Q: The target is a phosphopantetheine-binding protein from Streptomyces, or possibly one domain of it.

Target sequence: MTDQQSSHNADGLYGRLIRLLGRRYHLETAQLTPDATFADLGLDSLAVEELLFIMPDVFGITTDEIPERGMTLGQLADWLRERGARS

Starting minibinder: SKDEEAERKGFLIGYKYFKKWDKAIDELPEEEAVKELEKLFDEAEPELDKAFKGTKAEEANKKWLEKMKKRQIARAKFGPPVYLIARILNLV

Predicted structure:
């Protein structure tokens, strides 16, 4: 149970992340791959800033650190998990 | 450092106000949302100015706030397609 949950934590957080992006920015699921960056998705710098403002409430984290803007979606999900994000 | 602390404070201020901007756009008719956004940006400006004064990002913060205000007013008037329009025109 615990090992199985650990191996799927990124999938859960990743799933929430891509659903957030798809809903807010009307992106197709095919675009939302773990290797994609925000630039690959066509999001401008202000859209990225907006995402960074909503992530703490969406993922239940408290942080005054800002993730790197060049992260892939997979890396961002890992970054969130390291900060105690809820899936 | 002073610059890192300013970025941290600026993020927290932006976080607080972005929730209010989102709420105004989601809950108010267009004309009322624009008026509320103008009020909220007037409130945010001195908080951000204080956080960034004397730091490397002082002028960048002022430019960011101007751009963000225009973006949120545009979102209130025209809706979410602003990002899609920018993508289609290859401006990002």
């Amino acid at each position: 149970m615990t090992d199985q949950q650990s191996s799927h934590n990124a999938d859960g957080l990743y799933g929430r992340l891509i659903r957030l992006l798809g809903r807010r920015y009307h992106l197709e699921t095919a675009q939302l791959t773990p290797d994609a960056t925000f630039a690959d998705l066509g999001l401008d710098s202000l859209a990225v800033e907006e995402l960074l403002f909503i992530m703490p409430d969406v993922f239940g984290i408290t942080t005054d650190e800002i993730p790197e803007r060049g992260m892939t979606l997979g890396q961002l999900a890992d970054w969130l998990r390291e900060r105690g994000a809820r899936s | 450092s002073k610059d890192e602390e300013a970025e941290r404070k600026g993020f927290l201020i932006g976080y607080k106000y972005f929730k209010k901007w989102d709420k105004a756009i989601d809950e108010l008719p267009e004309e009322e949302a624009v008026k509320e956004l103008e009020k909220l940006f007037d409130e945010a400006e001195p908080e951000l100015d204080k956080a960034f004064k004397g730091t490397k990002a002082e002028e960048a913060n002022k430019k960011w706030l101007e751009k963000m205000k225009k973006r949120q007013i545009a979102r209130a008037k025209f809706g979410p397609p602003v990002y899609l329009i920018a993508r289609i025109l290859n401006l990002v």

All structures and binding effects here are computed, not measured.

Q: Is G14A predicted to make this binder a weaker binder of the target?

A: Yes, weaker, so the starting design remains the parent, the best design so far. Gly14, in the binder's first helix, only grazes the target's Phe53, and the alanine mutant cannot be placed reliably on the target. Glycine has no side chain and may leave room for that ring, which even a methyl group could crowd.

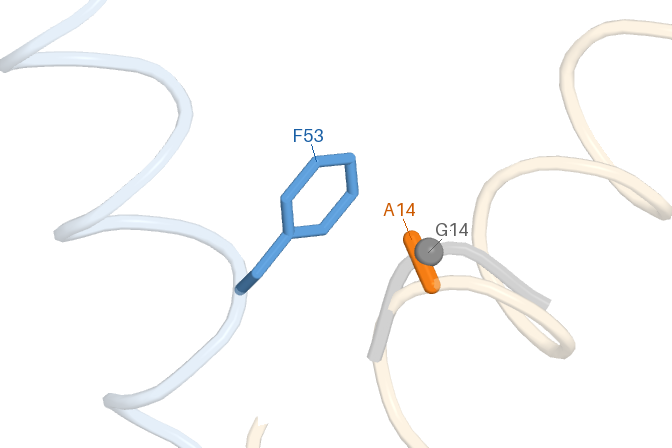
G14A beside the target's Phe53, with the old side chain in gray, the new one in orange and target residues in blue. Throughout, dashed lines are the polar contacts of just the one model drawn; the text follows the consensus of the predictions, so the two can differ.

Q: Explain whether the E7I mutant is expected to gain or lose affinity compared with the parent.

A: It is expected to lose affinity, and the swap is dropped. The binder's Glu7, early in helix 1, makes no lasting contact with the target, yet with isoleucine the binding arrangement becomes uncertain. The contacts don't explain this loss.

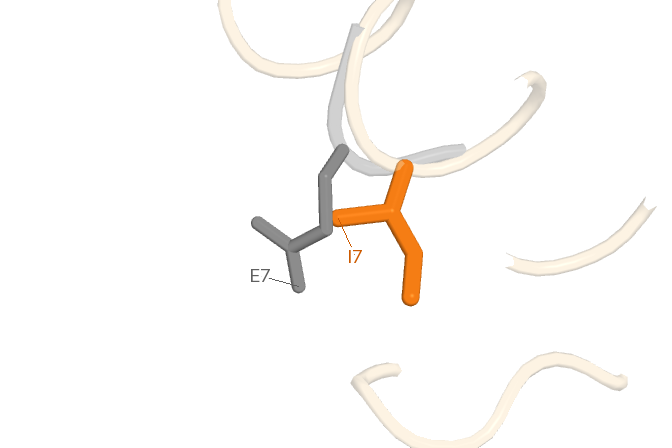
E7I laid onto the parent's pose, with no target residue near enough to draw.

Q: Does Y15P leave predicted binding unchanged?

A: No, it goes down, so tyrosine stays. Tyr15 in helix 1 rests against the target's Phe53, Pro56 and Asp57, and hydrogen-bonds to Asp57. The mutant has no dependable docked position. Proline offers neither the aromatic ring nor the hydroxyl, and it may also bend the helix because its backbone nitrogen cannot donate a hydrogen bond.

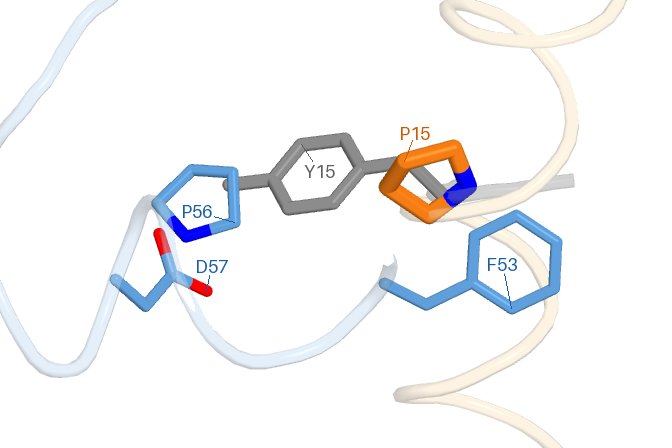
Y15P laid onto the parent's pose, with the target's Phe53, Pro56 and Asp57.

Q: I'm thinking about F18I for the binder. Worth it?

A: Probably not; binding is predicted to fall, and the parent stands. Phe18, a turn further along helix 1, lies against the target's Glu50, Phe53 and Ile54. With isoleucine, no clear binding mode emerges. It is still hydrophobic, but a shorter, branched side chain probably cannot cover the surface that a flat ring does.

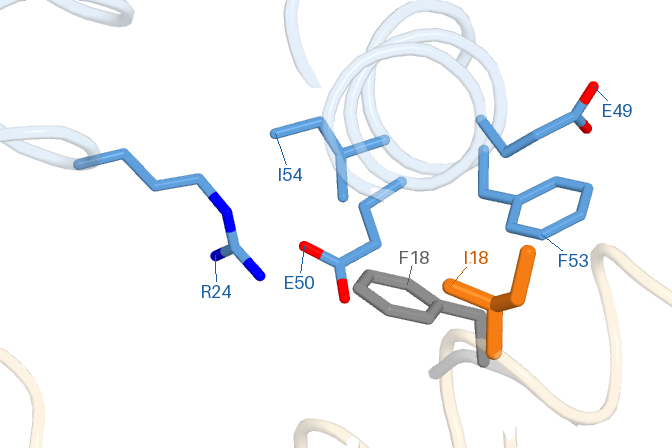
F18I overlaid on the parent's pose, with target residues including Glu50, Phe53 and Ile54.

Q: Tell me plainly whether Y15K helps or harms predicted binding.

A: It harms it and is not kept. Lysine could in principle pair with the target's Asp57, the hydrogen-bond partner of the binder's Tyr15, but the prediction settles on no trustworthy complex. A flexible, charged chain seems a poor substitute for a ring lying against the target's Phe53 and Pro56.

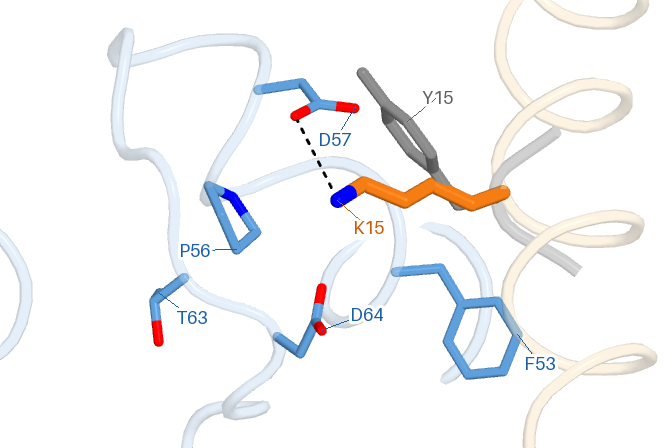
Y15K with nearby target residues, including Phe53, Pro56 and Asp57.

Q: Is the L12N mutant predicted to strengthen or weaken binding?

A: It is predicted to strengthen it greatly, and it becomes the parent. Leu12 in helix 1 has no consistent partner on the target, whereas Asn12 hydrogen-bonds to Thr63 in a target loop. The binder's Arg87 also comes to rest against the target's Leu27. A small polar amide suits a threonine neighbor, and the new bond plausibly anchors this edge of the interface.

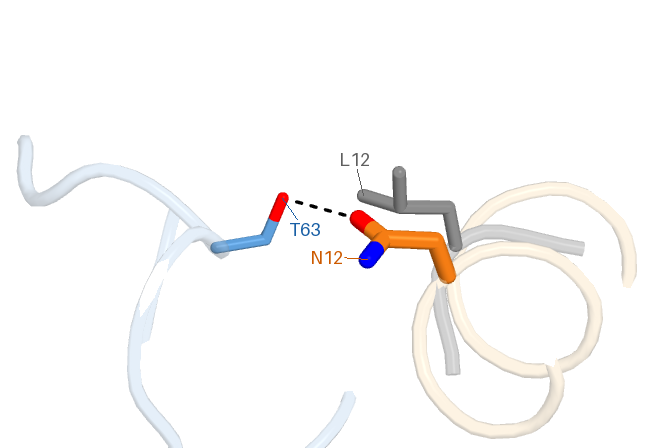
L12N beside the target's Thr63.

Q: Does R75K make this a weaker binder in the predictions?

A: No, a stronger one, and the swap is carried forward with L12N. Arg75 in the binder's third helix sits near the target's Arg24, a like charge. Lys75 is still near it, but also forms a salt bridge with the target's Glu50. Meanwhile the binder's Arg71 loses its salt bridge and packing with Glu50, and its Leu84 leaves the target's Tyr25. The shorter lysine may simply be better placed to pair with Glu50, enough to outweigh those losses.

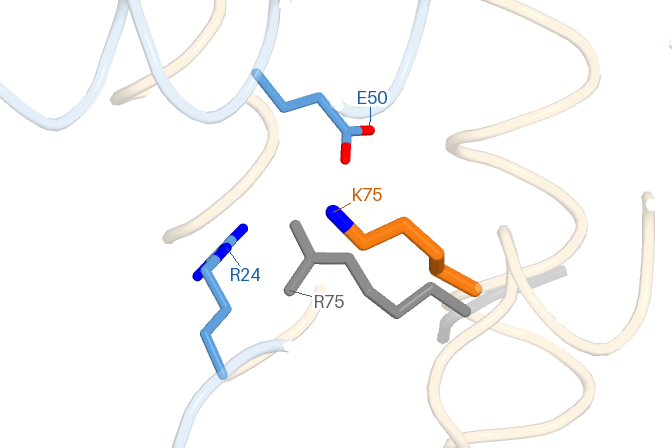
R75K with the target's Arg24 and Glu50.

Q: Would Y15E be expected to gain or lose affinity relative to this parent?

A: It is expected to lose a great deal, so it is discarded. The binder's Tyr15 now touches the target's Thr63 as well as Phe53, Pro56 and Asp57, still with a hydrogen bond to Asp57. The glutamate mutant finds no convincing fit. As with proline and lysine, the missing ring is the likely problem, and a negative charge near Asp57 may add repulsion.

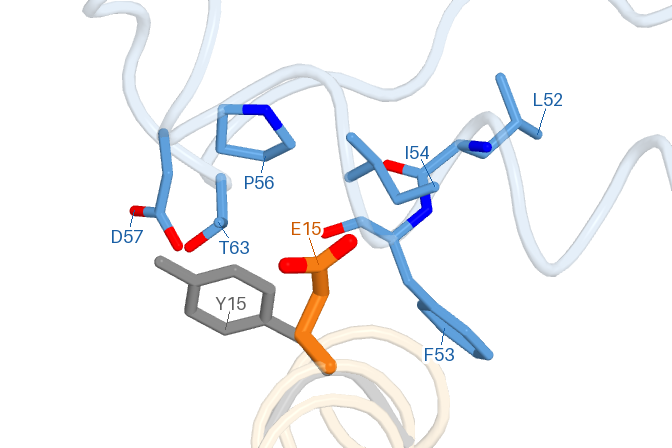
Y15E laid onto the parent's pose, with target residues including Phe53, Pro56, Asp57 and Thr63.

Q: Is computed binding unchanged by F11I?

A: No, it drops sharply, and phenylalanine stays. Phe11 in helix 1 nestles among the target's Leu52, Phe53, Thr63 and Ile66, a largely hydrophobic patch spanning helix and loop. With isoleucine, the binder's placement becomes unreliable. The smaller side chain probably cannot reach across that patch.

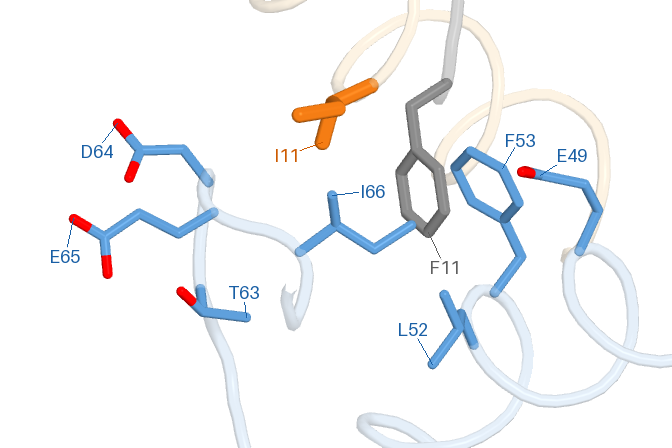
F11I among target residues including Leu52, Phe53, Thr63 and Ile66.

Q: What about N12D? Is it worth making?

A: Probably not; binding is predicted to fall steeply, so asparagine is retained. The binder's Asn12 hydrogen-bonds to the target's Thr63, while Asp12 holds no regular contact. The salt bridge from the binder's Lys19 to the target's Asp57 also disappears, and a new hydrogen bond from the binder's Trp64 to the target's Glu49 does not compensate. Aspartate has nearly the same shape but, like the original leucine, lacks a side-chain hydrogen-bond donor, which suggests that the amide matters.

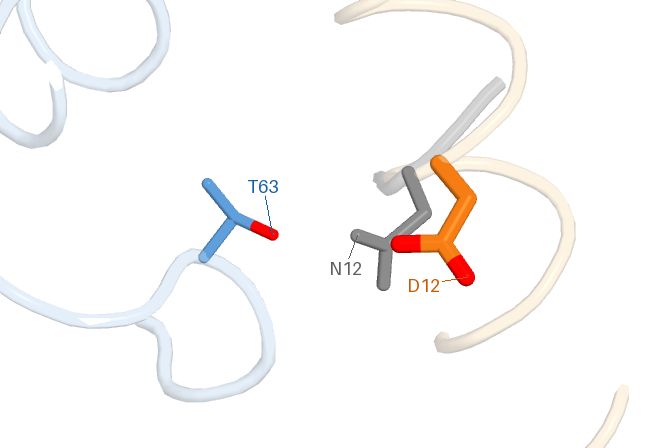
N12D beside the target's Thr63.

Q: Plainly, is D22S expected to help or harm binding?

A: It is expected to help, and it joins L12N and R75K in the parent. Asp22 in helix 1 forms a salt bridge with the target's Arg24 in the starting design, but by this stage has no stable target contact, and Ser22 has none either. Elsewhere, the binder's Leu84 in helix 4 returns to the target's Tyr25. Any benefit looks indirect, and the contacts don't show how serine brings it about.

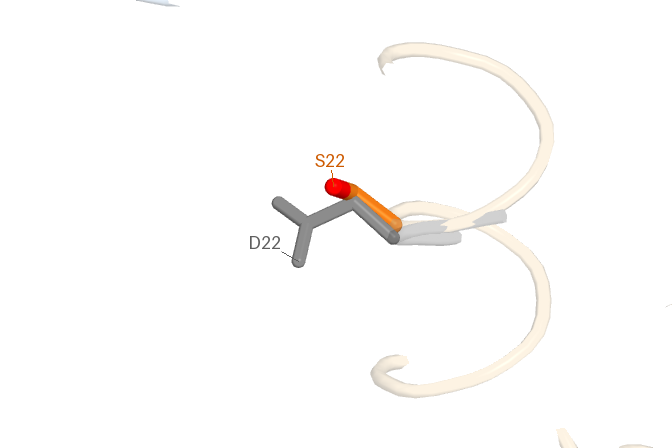
D22S, with no target residue close enough to draw.

Q: Is F18L predicted to strengthen or weaken binding?

A: It is predicted to weaken it greatly, and the parent is unchanged. The binder's Phe18 still covers the target's Glu50, Phe53 and Ile54, while the leucine mutant has no well-defined place on the target. Leucine favors helices more than isoleucine does, yet both lose out here, pointing to the ring's size and flatness as the useful features.

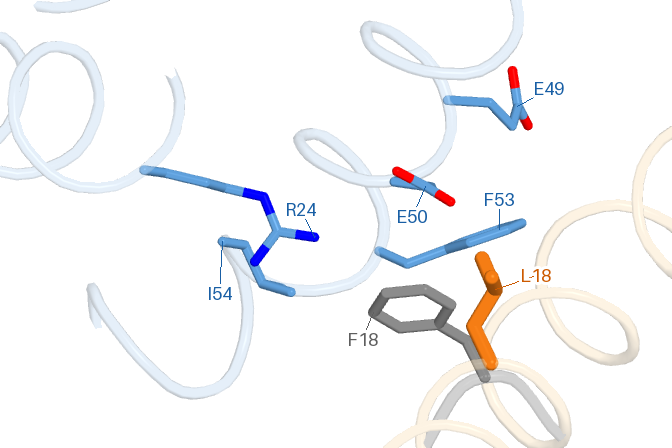
F18L overlaid on the parent's pose, with target residues including Glu50, Phe53 and Ile54.

Q: Does R71Q make the modelled binding weaker?

A: Yes, weaker, so arginine stays. In this parent, Arg71 in helix 3 forms a salt bridge with the target's Asp44 and lies along Leu46 and, once again, Glu50. Gln71 keeps only the Leu46 contact. Being shorter and neutral, glutamine apparently preserves some packing while giving up the reach and charge that suit this acidic area.

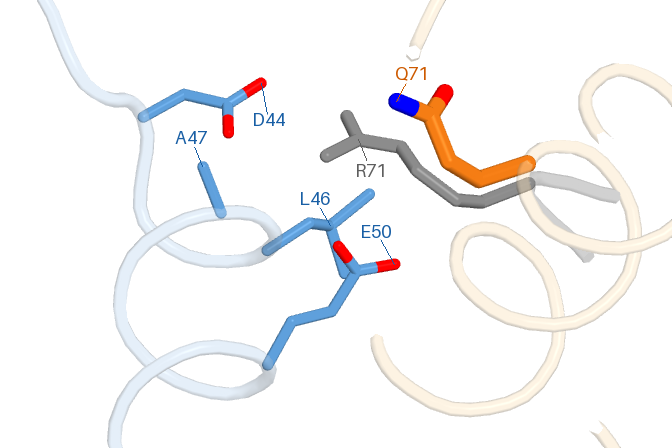
R71Q with the target's Asp44, Leu46, Ala47 and Glu50.

Q: Explain whether K19L gains or loses predicted affinity against the parent.

A: It loses heavily and is set aside. Lys19 in helix 1 makes a salt bridge with the target's Asp57, and with leucine the predicted docking is no longer dependable. Leucine cannot pair with a carboxylate, so the swap probably removes a charge interaction that steadies the neighboring aromatic contacts.

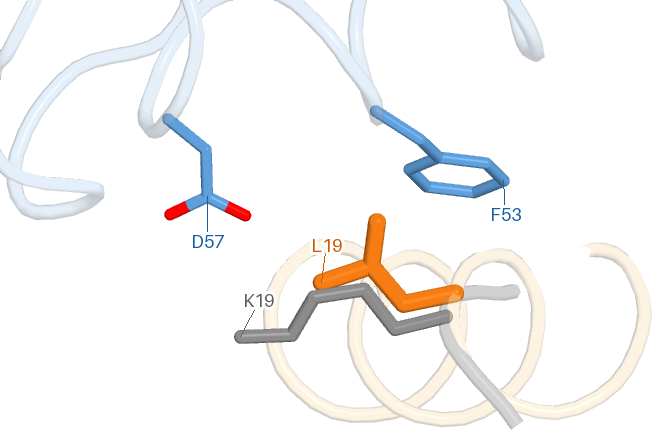
K19L laid onto the parent's pose, with the target's Phe53 and Asp57.

Q: Does Q72H leave expected binding as it is?

A: No, it goes down a long way, and glutamine is kept. Gln72 in helix 3 hydrogen-bonds to the target's Glu50. The histidine mutant yields no credible bound arrangement. Histidine can donate hydrogen bonds too, but its rigid ring may not deliver one where the flexible glutamine does.

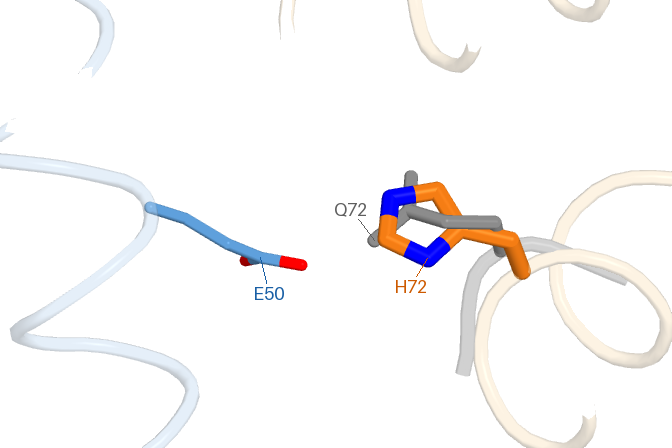
Q72H overlaid on the parent's pose, beside the target's Glu50.

Q: I'm considering G14M. Worth it?

A: Probably not; a large fall in binding is predicted, so glycine stays. The binder's Gly14 just brushes the target's Phe53, and with methionine it is unclear where the binder sits. Together with the alanine result, this suggests that the space over Phe53 needs to stay open.

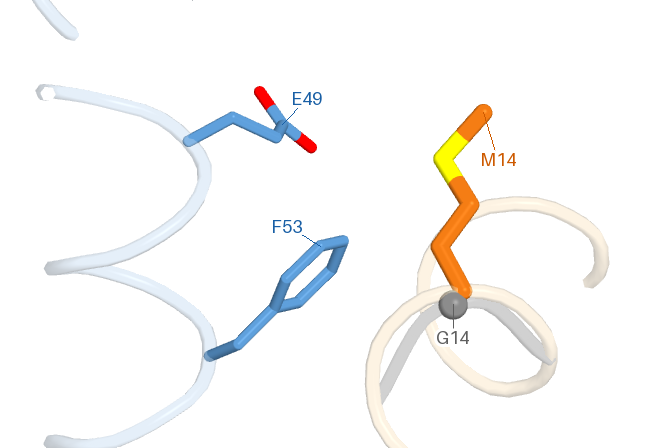
G14M laid onto the parent's pose, with the target's Glu49 and Phe53.

Q: Tell me plainly whether K75R helps or harms computed binding.

A: It harms it greatly, and lysine remains. The binder's Lys75 pairs with the target's Glu50 despite the nearby Arg24, while restoring arginine leaves the complex poorly defined. This agrees with the earlier preference for lysine, although the gap is larger now that position 22 is serine. The charge is the same, so the bulkier arginine probably fits less well between those two target residues.

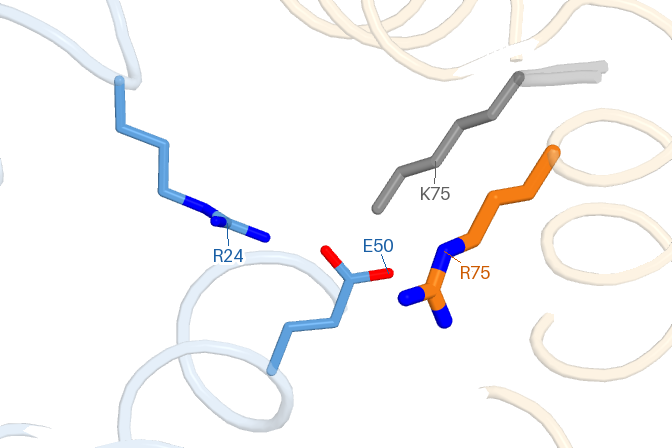
K75R with the target's Arg24 and Glu50.

Q: Is F11L predicted to strengthen or weaken binding?

A: It is predicted to weaken it greatly, so it is not adopted. The binder's Phe11 contacts the target's Leu52, Phe53, Thr63 and Ile66, whereas the leucine mutant cannot be positioned with any certainty. As with isoleucine, hydrophobicity alone seems insufficient without the breadth of the ring.

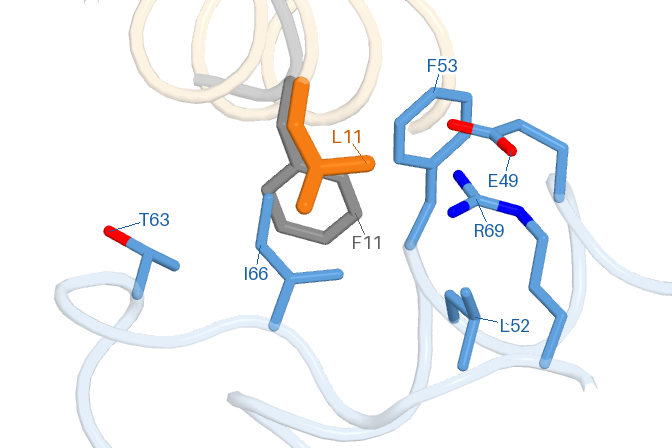
F11L among target residues including Leu52, Phe53, Thr63 and Ile66.

Q: Which design comes out best overall?

A: The one carrying L12N+D22S+R75K. It is predicted to bind far better than the starting design, and its interface is modelled with confidence.

Final sequence: SKDEEAERKGFNIGYKYFKKWSKAIDELPEEEAVKELEKLFDEAEPELDKAFKGTKAEEANKKWLEKMKKRQIAKAKFGPPVYLIARILNLV

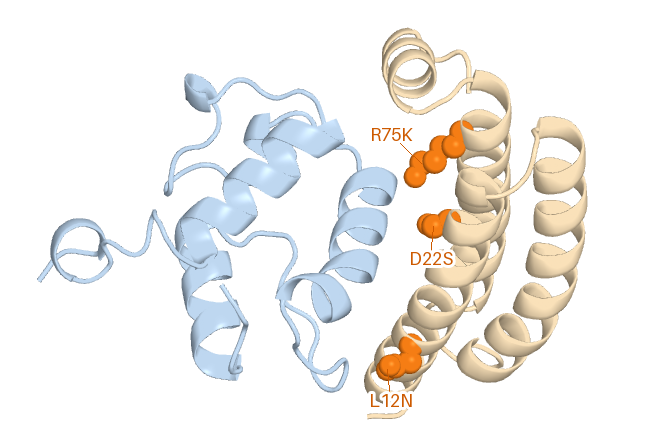
The whole final complex, with the target in pale blue, the binder in pale orange and the side chains that differ from the start as orange spheres.

Q: What does this target want from a binder?

A: The predictions favor aromatic rings around the target's Phe53, supplied by Phe11, Tyr15 and Phe18 on the binder's first helix, with Gly14 leaving room among them. The binder's Trp64 also touches Phe53, though no swap tests it.

Around that core, they favor well-placed polar partners. On helix 1, Asn12 offers a neutral amide to the target's Thr63, and Lys19 a positive charge to Asp57. On helix 3, Arg71 pairs with the target's Asp44, while Gln72 and Lys75 engage Glu50. Away from direct contact, serine is preferred to aspartate at binder position 22, and glutamate to isoleucine at 7, for reasons that remain unclear.

The predictions argue against replacing the binder's rings at 11, 15 and 18 with nonaromatic side chains, adding bulk at 14, putting acids at 12 or 15, or removing the positive charges at 19 and 71. Even similar-looking replacements, such as histidine at 72 or arginine at 75, are predicted to be costly, so this surface appears to want the right shape and reach as well as the right chemistry.